Mutating a minibinder against the archaeal endonuclease VapC

Target, the tRNA(fMet)-specific endonuclease VapC: MIRMVEVLVDTSFIIAMANIPIKGMDRLEVKLGRVEFLIPDVVVKELERIAIDAGVKRAREARAALQLIYDARFRSKARMIDITKVSDTEGKSAKEGKVGSKVDDLIVGYAESAGCYVATLDREMIRRLRGRCAGIITLQDDTLTIA

Starting binder, 74 residues: QENEEEFYERQAQMYKMLDEIADRAAEQGMDDEFDQFMKELRKQAKKYDKKNREAVMAAMQKLVREFYRELFGQ

Backbone model:
Amino acid sequence: MIRMVEVLVDTSFIIAMANIPIKGMDRLEVKLGRVEFLIPDVVVKELERIAIDAGVKRAREARAALQLIYDARFRSKARMIDITKVSDTEGKSAKEGKVGSKVDDLIVGYAESAGCYVATLDREMIRRLRGRCAGIITLQDDTLTIA
Amino acid sequence: QENEEEFYERQAQMYKMLDEIADRAAEQGMDDEFDQFMKELRKQAKKYDKKNREAVMAAMQKLVREFYRELFGQ
Repeated sequence: MIRMVEVLVDTSFIIAMANIPIKGMDRLEVKLGRVEFLIPDVVVKELERIAIDAGVKRAREARAALQLIYDARFRSKARMIDITKVSDTEGKSAKEGKVGSKVDDLIVGYAESAGCYVATLDREMIRRLRGRCAGIITLQDDTLTIA
Repeated sequence: QENEEEFYERQAQMYKMLDEIADRAAEQGMDDEFDQFMKELRKQAKKYDKKNREAVMAAMQKLVREFYRELFGQ
């Protein structure tokens, strides 16, 4: 029986996956079990905005991330999810006026509630997530590490 | 819904054309024309919603194809 580990990705991580030759996935899976990436719908919407609104280089990077998300080989290890529903039990429709983006707030909230791993390159996200989720996956240079 | 794959294929095609447009405009020194084109494209993209995504994509594709024709068809 193969142990499955759910890893919620943020925008920074999925952009890196699409634009950097990432190393260390096999070793990560030896440590954690088989990884299933969870791709929030809000991250896809953010990528679509960046793909048109950003400067040429950043827009191309976002387009590459979208292409990865829809690639059949990646889709065999990933699924899209809606993370906005986790907050309904707390009586709030969305987190407001906080430092960081609304997407970041939703990711932290979902990861804390679900107890999943989070993959992110953002040092502020790493700080916010410590002790609040199953673990944090990031990059050191081009190699996947557990932070 | 079976239209998801068709929608994403249209989106990918449009992005490919956008990359070609950007390269061609830079190569030919048409920065002002490209900037104006991008302003119009972004105006359509702001209308993007789940309910109207196909209509917005079609409008964006029309703009992209028209500008592509101006750059490569003359």

The site was a largely helical face of the target, where nonpolar A51, I52 and L66 and aromatic Y70 lay among charged residues, including E48, D53, R60 and R63. Binder helix 1 made most of the starting contacts, while helices 2 and 3 reached target I52. All structures and binding outcomes here were computed, not measured. Each design was made from, and compared with, the best so far, called the incumbent.

Design 1. L18V shortened a helix 1 residue that packed against target R63. Predicted binding was reduced. V18 still touched R63, and binder Y15 and M38 gained contact with target I52, but binder D19 lost its hold on target R60, salt bridge included. The smaller side chain may have let the helix settle away from that arginine.

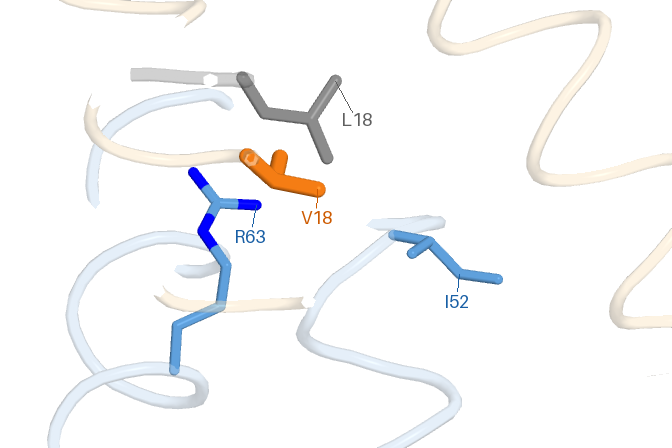
L18V near target I52 and R63, with the old side chain gray, the new one orange and target residues blue. Only one of the repeated predictions is pictured each time, with dashes for its possible hydrogen bonds; the description keeps to bonds found in a majority of the models.

Design 2. D19Y replaced a helix 1 aspartate that formed salt bridges with target R60 and R63, and also met R60 through packing and a backbone hydrogen bond. The variant was predicted to bind much more loosely, and no reliable complex emerged. A neutral ring probably could not stand in for a carboxylate between two positive charges.

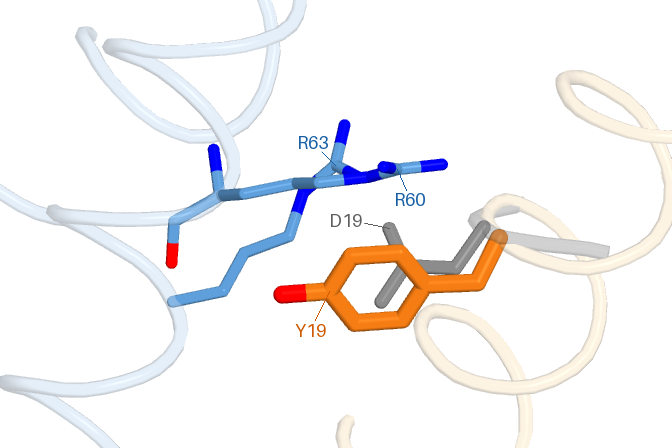
D19Y beside target R60 and R63.

Design 3. M38L changed a helix 2 residue that only grazed target I52. Relative to the incumbent, it seemed to disfavor complex formation, and the model could not place the binder with confidence. So faint a starting contact did not explain the loss.

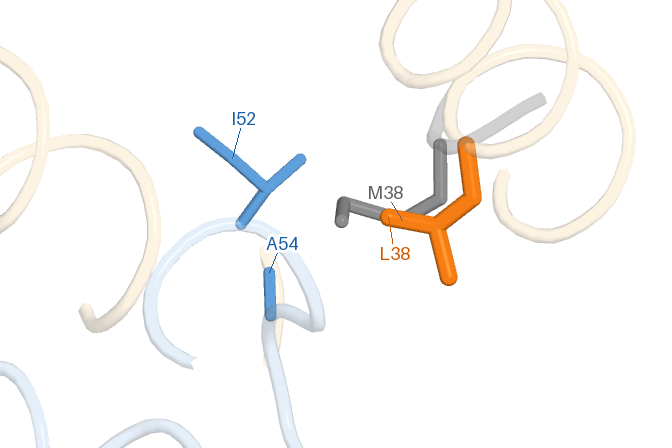
M38L with target I52 and A54.

Design 4. Y15E altered the helix 1 tyrosine that lay against target A51, R63 and L66. Computed binding fell sharply, leaving no dependable pose. Glutamate might in principle pair with R63, but it removed a broad ring and likely put a charge against the nonpolar A51 and L66.

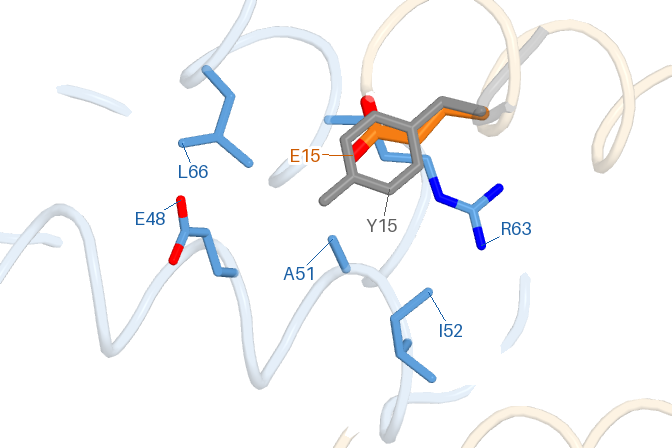
Y15E among target E48, A51, I52, R63 and L66.

Design 5. Y8W, Y15H and A22V in helix 1 were combined with L41W in helix 2. Binder Y8 had packed against target Y70, and Y15 against target A51, R63 and L66, while A22 and L41 had brushed target R60 and I52, respectively. The binder was expected to hold far less tightly, and its position was unresolved. Added bulk or the more polar ring at 15 could have been responsible.

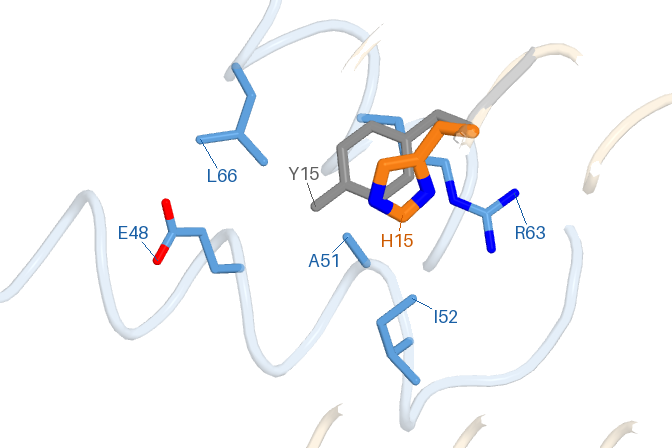
Y15H with target A51, R63, L66 and their neighbors.

Design 6. Y8D exchanged the ring resting on target Y70 for a short acid. In the model, this disfavored the complex. D8 still touched Y70, but binder D19 lost its packing and backbone hydrogen bond with target R60. Aspartate presumably offered the target's ring less surface than tyrosine had.

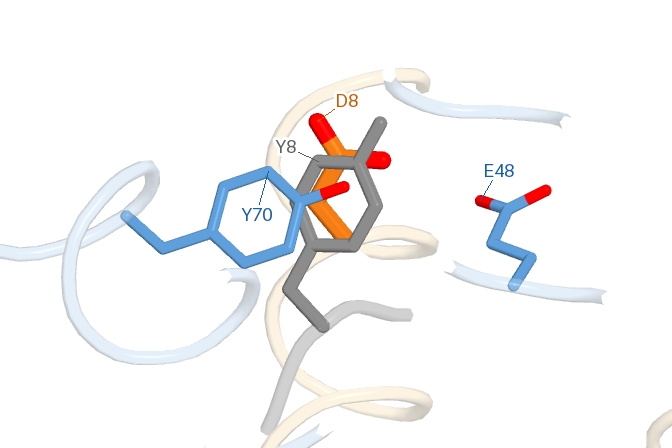
Y8D near target E48 and Y70.

Design 7. L18D put an acid in place of the leucine against target R63. Predicted binding was greatly reduced, with no trustworthy pose. Together with design 1, this suggested that the position needed nonpolar bulk, perhaps to cover the arginine's aliphatic stem or support the binder's helices, more than an opposite charge.

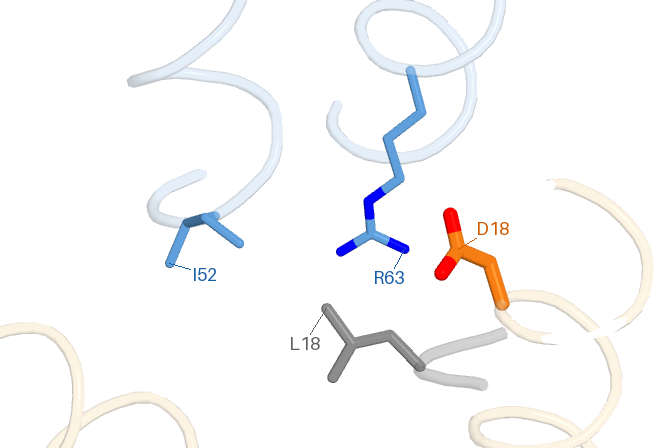
L18D near target I52 and R63.

Design 8. Y8F and Y15F removed the hydroxyls from the rings on target Y70 and on target A51, R63 and L66. D23F replaced a helix 1 salt bridge partner of target R60, and A45K lengthened a helix 2 residue just reaching target I52. The variant was predicted to bind more loosely. Both rings kept their partners, F8 adding target V44 and F15 adding I52, which the new lysine also packed against. However, F23 made no lasting contact and binder D19 let go of R60. Losing both salt bridges to R60 may have outweighed the extra packing.

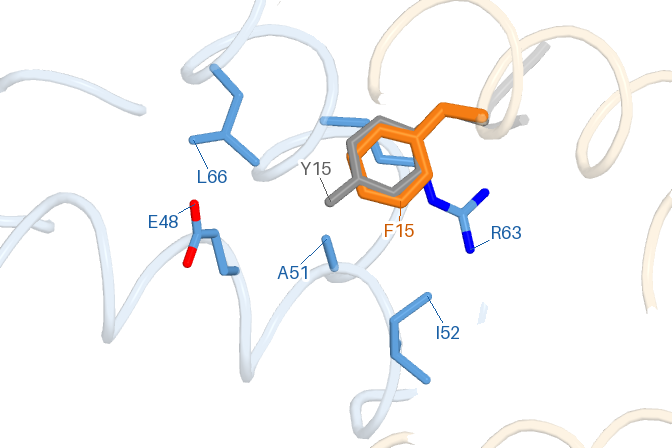
Y15F among target E48, A51, I52, R63 and L66.

Design 9. Y8W, D23E, L41W and R42E came together. Binder Y8 had touched target Y70, D23 had paired with target R60, and L41 had skimmed target I52. R42, in helix 2, had hydrogen-bonded to the I52 backbone and packed against target D53. The set seemed to disfavor complex formation strongly, and no credible arrangement was found. An acid facing D53 was one plausible cause, though both tryptophans had also appeared in design 5.

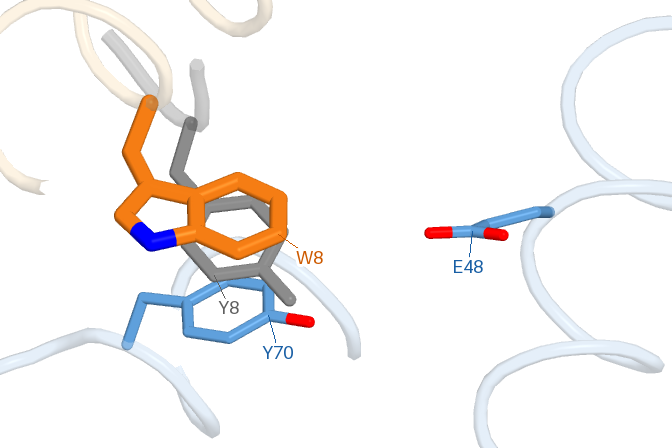
Y8W near target E48 and Y70.

Design 10. D19F placed a nonpolar ring where aspartate had bridged target R60 and R63. Computed binding was much weaker, and the pose was uncertain. As with tyrosine, the likeliest reading was that these arginines favored a compact acid over an aromatic partner.

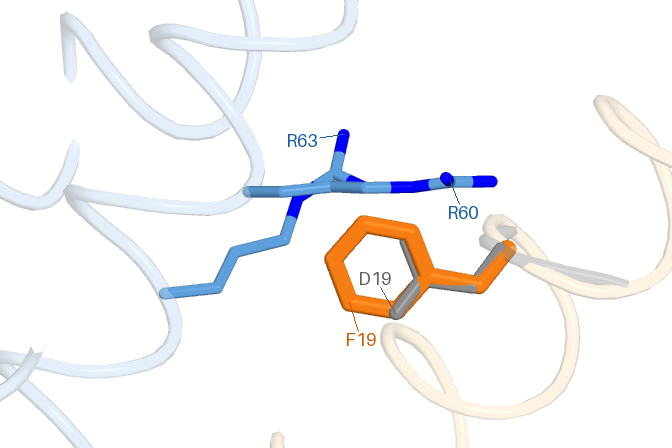
D19F beside target R60 and R63.

Design 11. Q11I replaced a helix 1 glutamine that hydrogen-bonded to target E48. With this mutation, the binder was predicted to bind far more tightly, and it became the incumbent. I11 packed against target Y70, while binder Y8, M38 and Y48 gained packing with target R75, I52 and K45, respectively. Binder D19 lost its backbone hydrogen bond to target R60, and binder M60 left I52. Nonpolar contact with the Y70 ring was apparently worth more than an exposed hydrogen bond, which must compete with water.

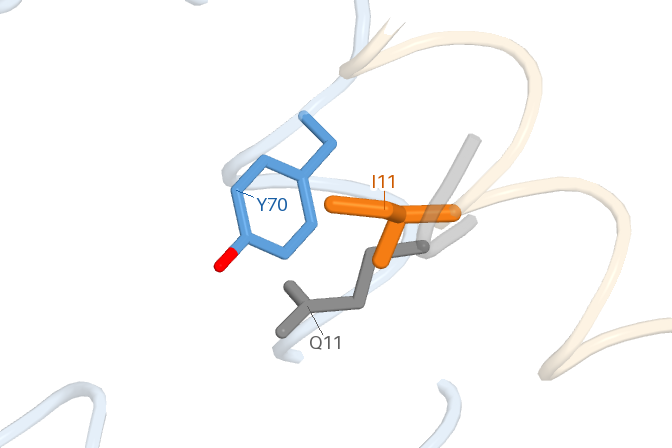
Q11I with target Y70.

Design 12. A12T, D23A, L41F and Y48N were added to the Q11I incumbent. Binder A12, in helix 1, had lightly touched target Q67 and Y70, and L41 had grazed target I52. D23 had paired with target R60, and loop residue Y48 had packed against target K45. The modelled complex was heavily disfavored and lacked a reliable pose. Removing the salt bridge or crowding position 41 might have contributed, but neither was tested alone.

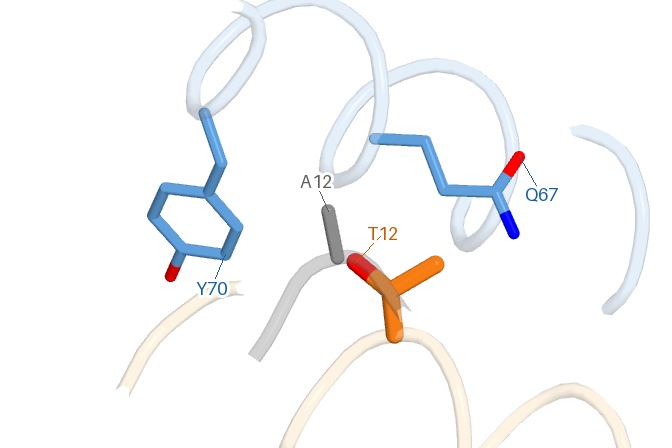
A12T near target Q67 and Y70.

Design 13. E54Q neutralized a helix 3 residue with no persistent target contact. Predicted binding was essentially unchanged, and the incumbent stayed. Q54 also remained clear of the target, so this charge probably mattered little.

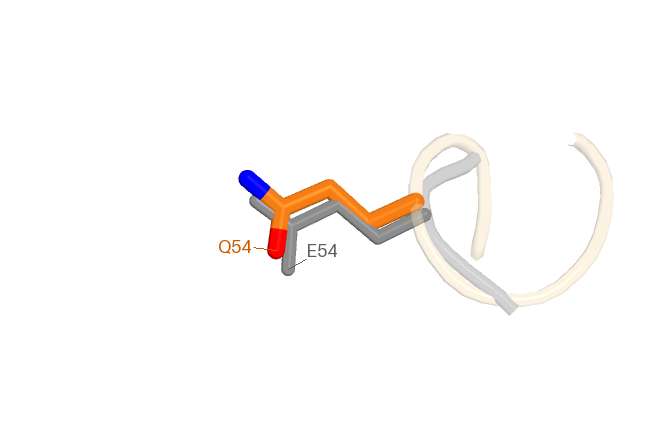
E54Q, with no target residue close enough to draw.

Design 14. F7M, Y8D, A12Y and R42K were combined. Binder F7 had made no stable contact, Y8 had packed against target Y70 and R75, and A12 had brushed target Q67 and Y70. R42 had met target I52 through packing and a backbone hydrogen bond, and formed a salt bridge with target D53. The binder was expected to bind more loosely. M7 stayed off the target, D8 touched Y70 and paired with R75, and Y12 packed against target Q67, Y70 and D71. K42 kept the salt bridge but not the hydrogen bond. Binder E4 replaced E5 at R75, and binder Y15 lost target A51. The new contacts may not have repaid the missing ring at 8, which had also been costly in design 6.

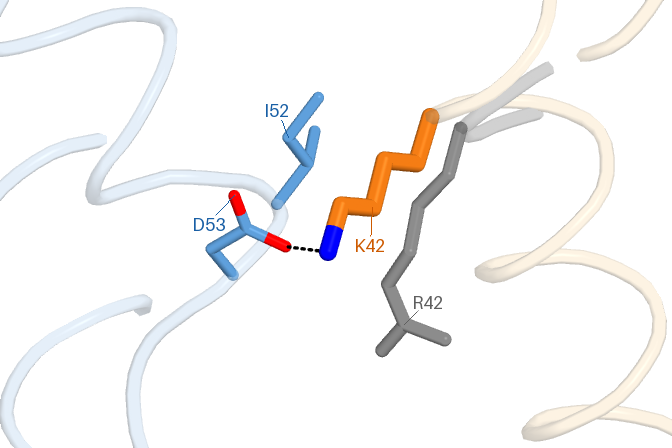
R42K beside target I52 and D53.

Design 15. E9A and L18I in helix 1 were paired with R42K and A45R in helix 2. Binder E9 had no regular partner, L18 lay against target R63, R42 engaged target I52 and D53, and A45 just reached I52. The set was predicted to favor complex formation and became the incumbent, retaining Q11I. A9 stayed off the target, I18 kept R63, and K42 only packed against D53. Binder R45 took over the D53 salt bridge and packed against target R49 and I52, while binder L41 and M60 also closed on I52. Arginine's long stem and charged tip plausibly suited this mixed patch, although no mutation's share was isolated.

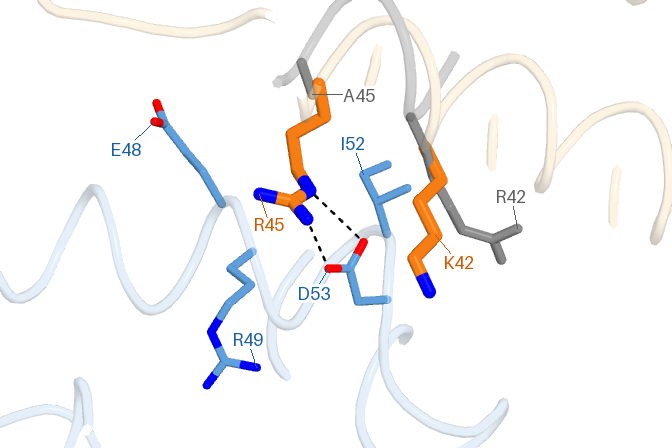
R42K and A45R with target E48, R49, I52 and D53.

Design 16. Y48K changed a binder loop residue that by then only skimmed target K45 and E48. Computed binding was about the same, and design 15 remained the incumbent. The lysine found no consistent partner, suggesting that the ring had contributed little in this pose.

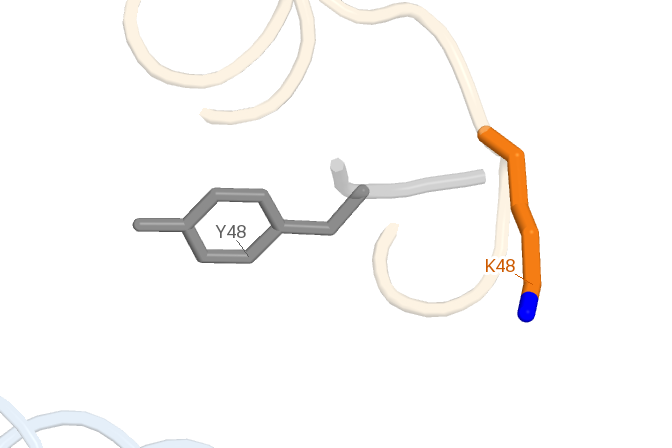
Y48K, with no target residue near enough to show.

Design 17. E5N and D23E altered the helix 1 salt bridge partners of target R75 and R60. K42M changed the residue against target D53, and M57W enlarged a helix 3 residue against target E48. The variant was predicted to bind far more loosely. N5, E23 and W57 made no sustained contact. M42 moved onto target E48 and I52, and binder R45 paired with E48. Binder D19 lost its R60 salt bridge, Y15 lost target A51, and L41 lost I52. Giving up charge pairs at both ends of helix 1 probably hurt, even though E23 was still an acid.

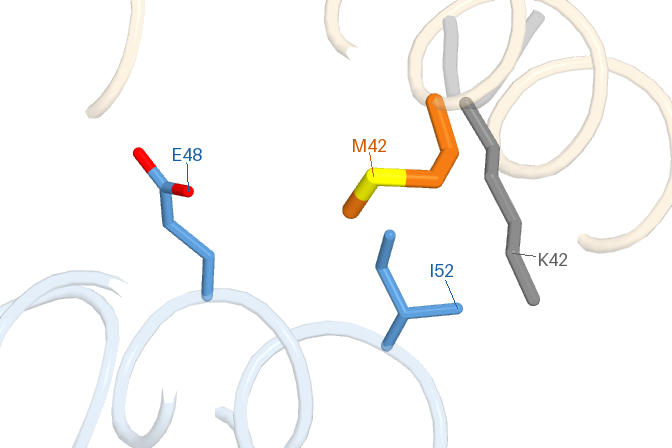
K42M near target E48 and I52.

Design 18. E5Q, L41E, K42W and M60V replaced binder residues that paired with target R75 (E5), packed against target D53 (K42) and covered target I52 (L41 and M60). The mutations seemed to disfavor complex formation severely, and no convincing pose remained. A charge and a shorter side chain against I52 were plausible liabilities, but could not be separated from the other changes.

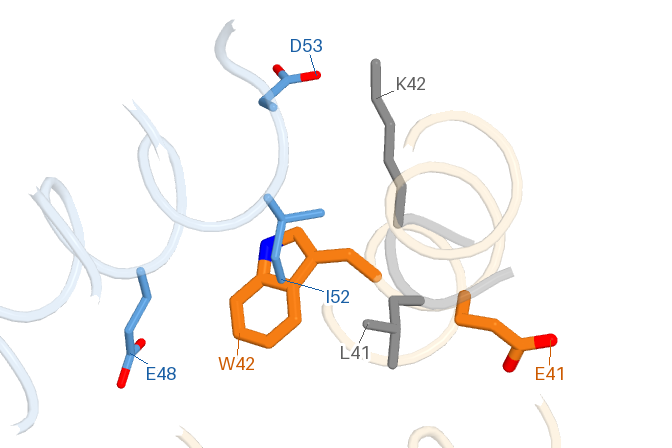
K42W and L41E with target E48, I52 and D53.

The best overall was design 15, carrying E9A, Q11I, L18I, R42K and A45R. Its interface was modelled with confidence, and its predicted binding was far better than that of the starting binder.

Final binder: QENEEEFYARIAQMYKMIDEIADRAAEQGMDDEFDQFMKELKKQRKKYDKKNREAVMAAMQKLVREFYRELFGQ

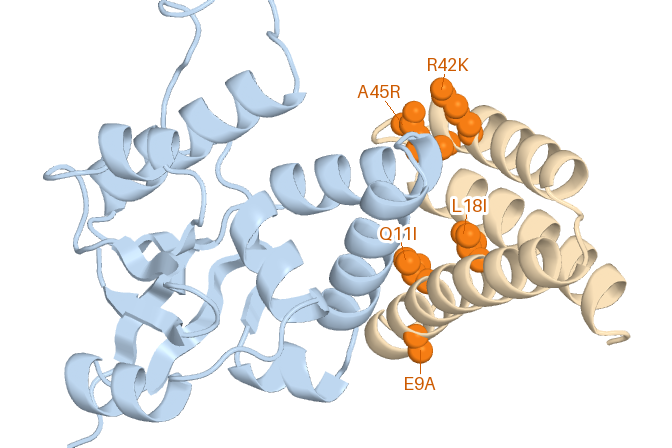
The final complex, with the target pale blue, the binder pale orange and side chains that differ from the start as orange spheres.

The predictions favored nonpolar packing flanked by matched charges. On binder helix 1, that meant isoleucine at 11 and a ring at 8 against target Y70, a ring at 15 over target A51, R63 and L66, and leucine or isoleucine at 18. Aspartate at 19 served target R60 and R63, supported by acids at 23 for R60 and at 5 for target R75, although those two were never changed alone.

Across helices 2 and 3, the favored design surrounded target I52 with binder M38, L41 and M60, and met target D53 with basic residues at 42 and 45. Binder R53 paired with target E48 and hydrogen-bonded to target Y70, and binder M57 packed against E48. Binder positions 48 and 54 tolerated the substitutions tried singly.

The predictions argued against acids at binder positions 8, 15 and 18, rings at 19, valine at 18 and leucine at 38. Rings or an acid at 41 appeared only in combinations that fared badly. Extra packing was not enough in designs that also gave up the salt bridges to target R60.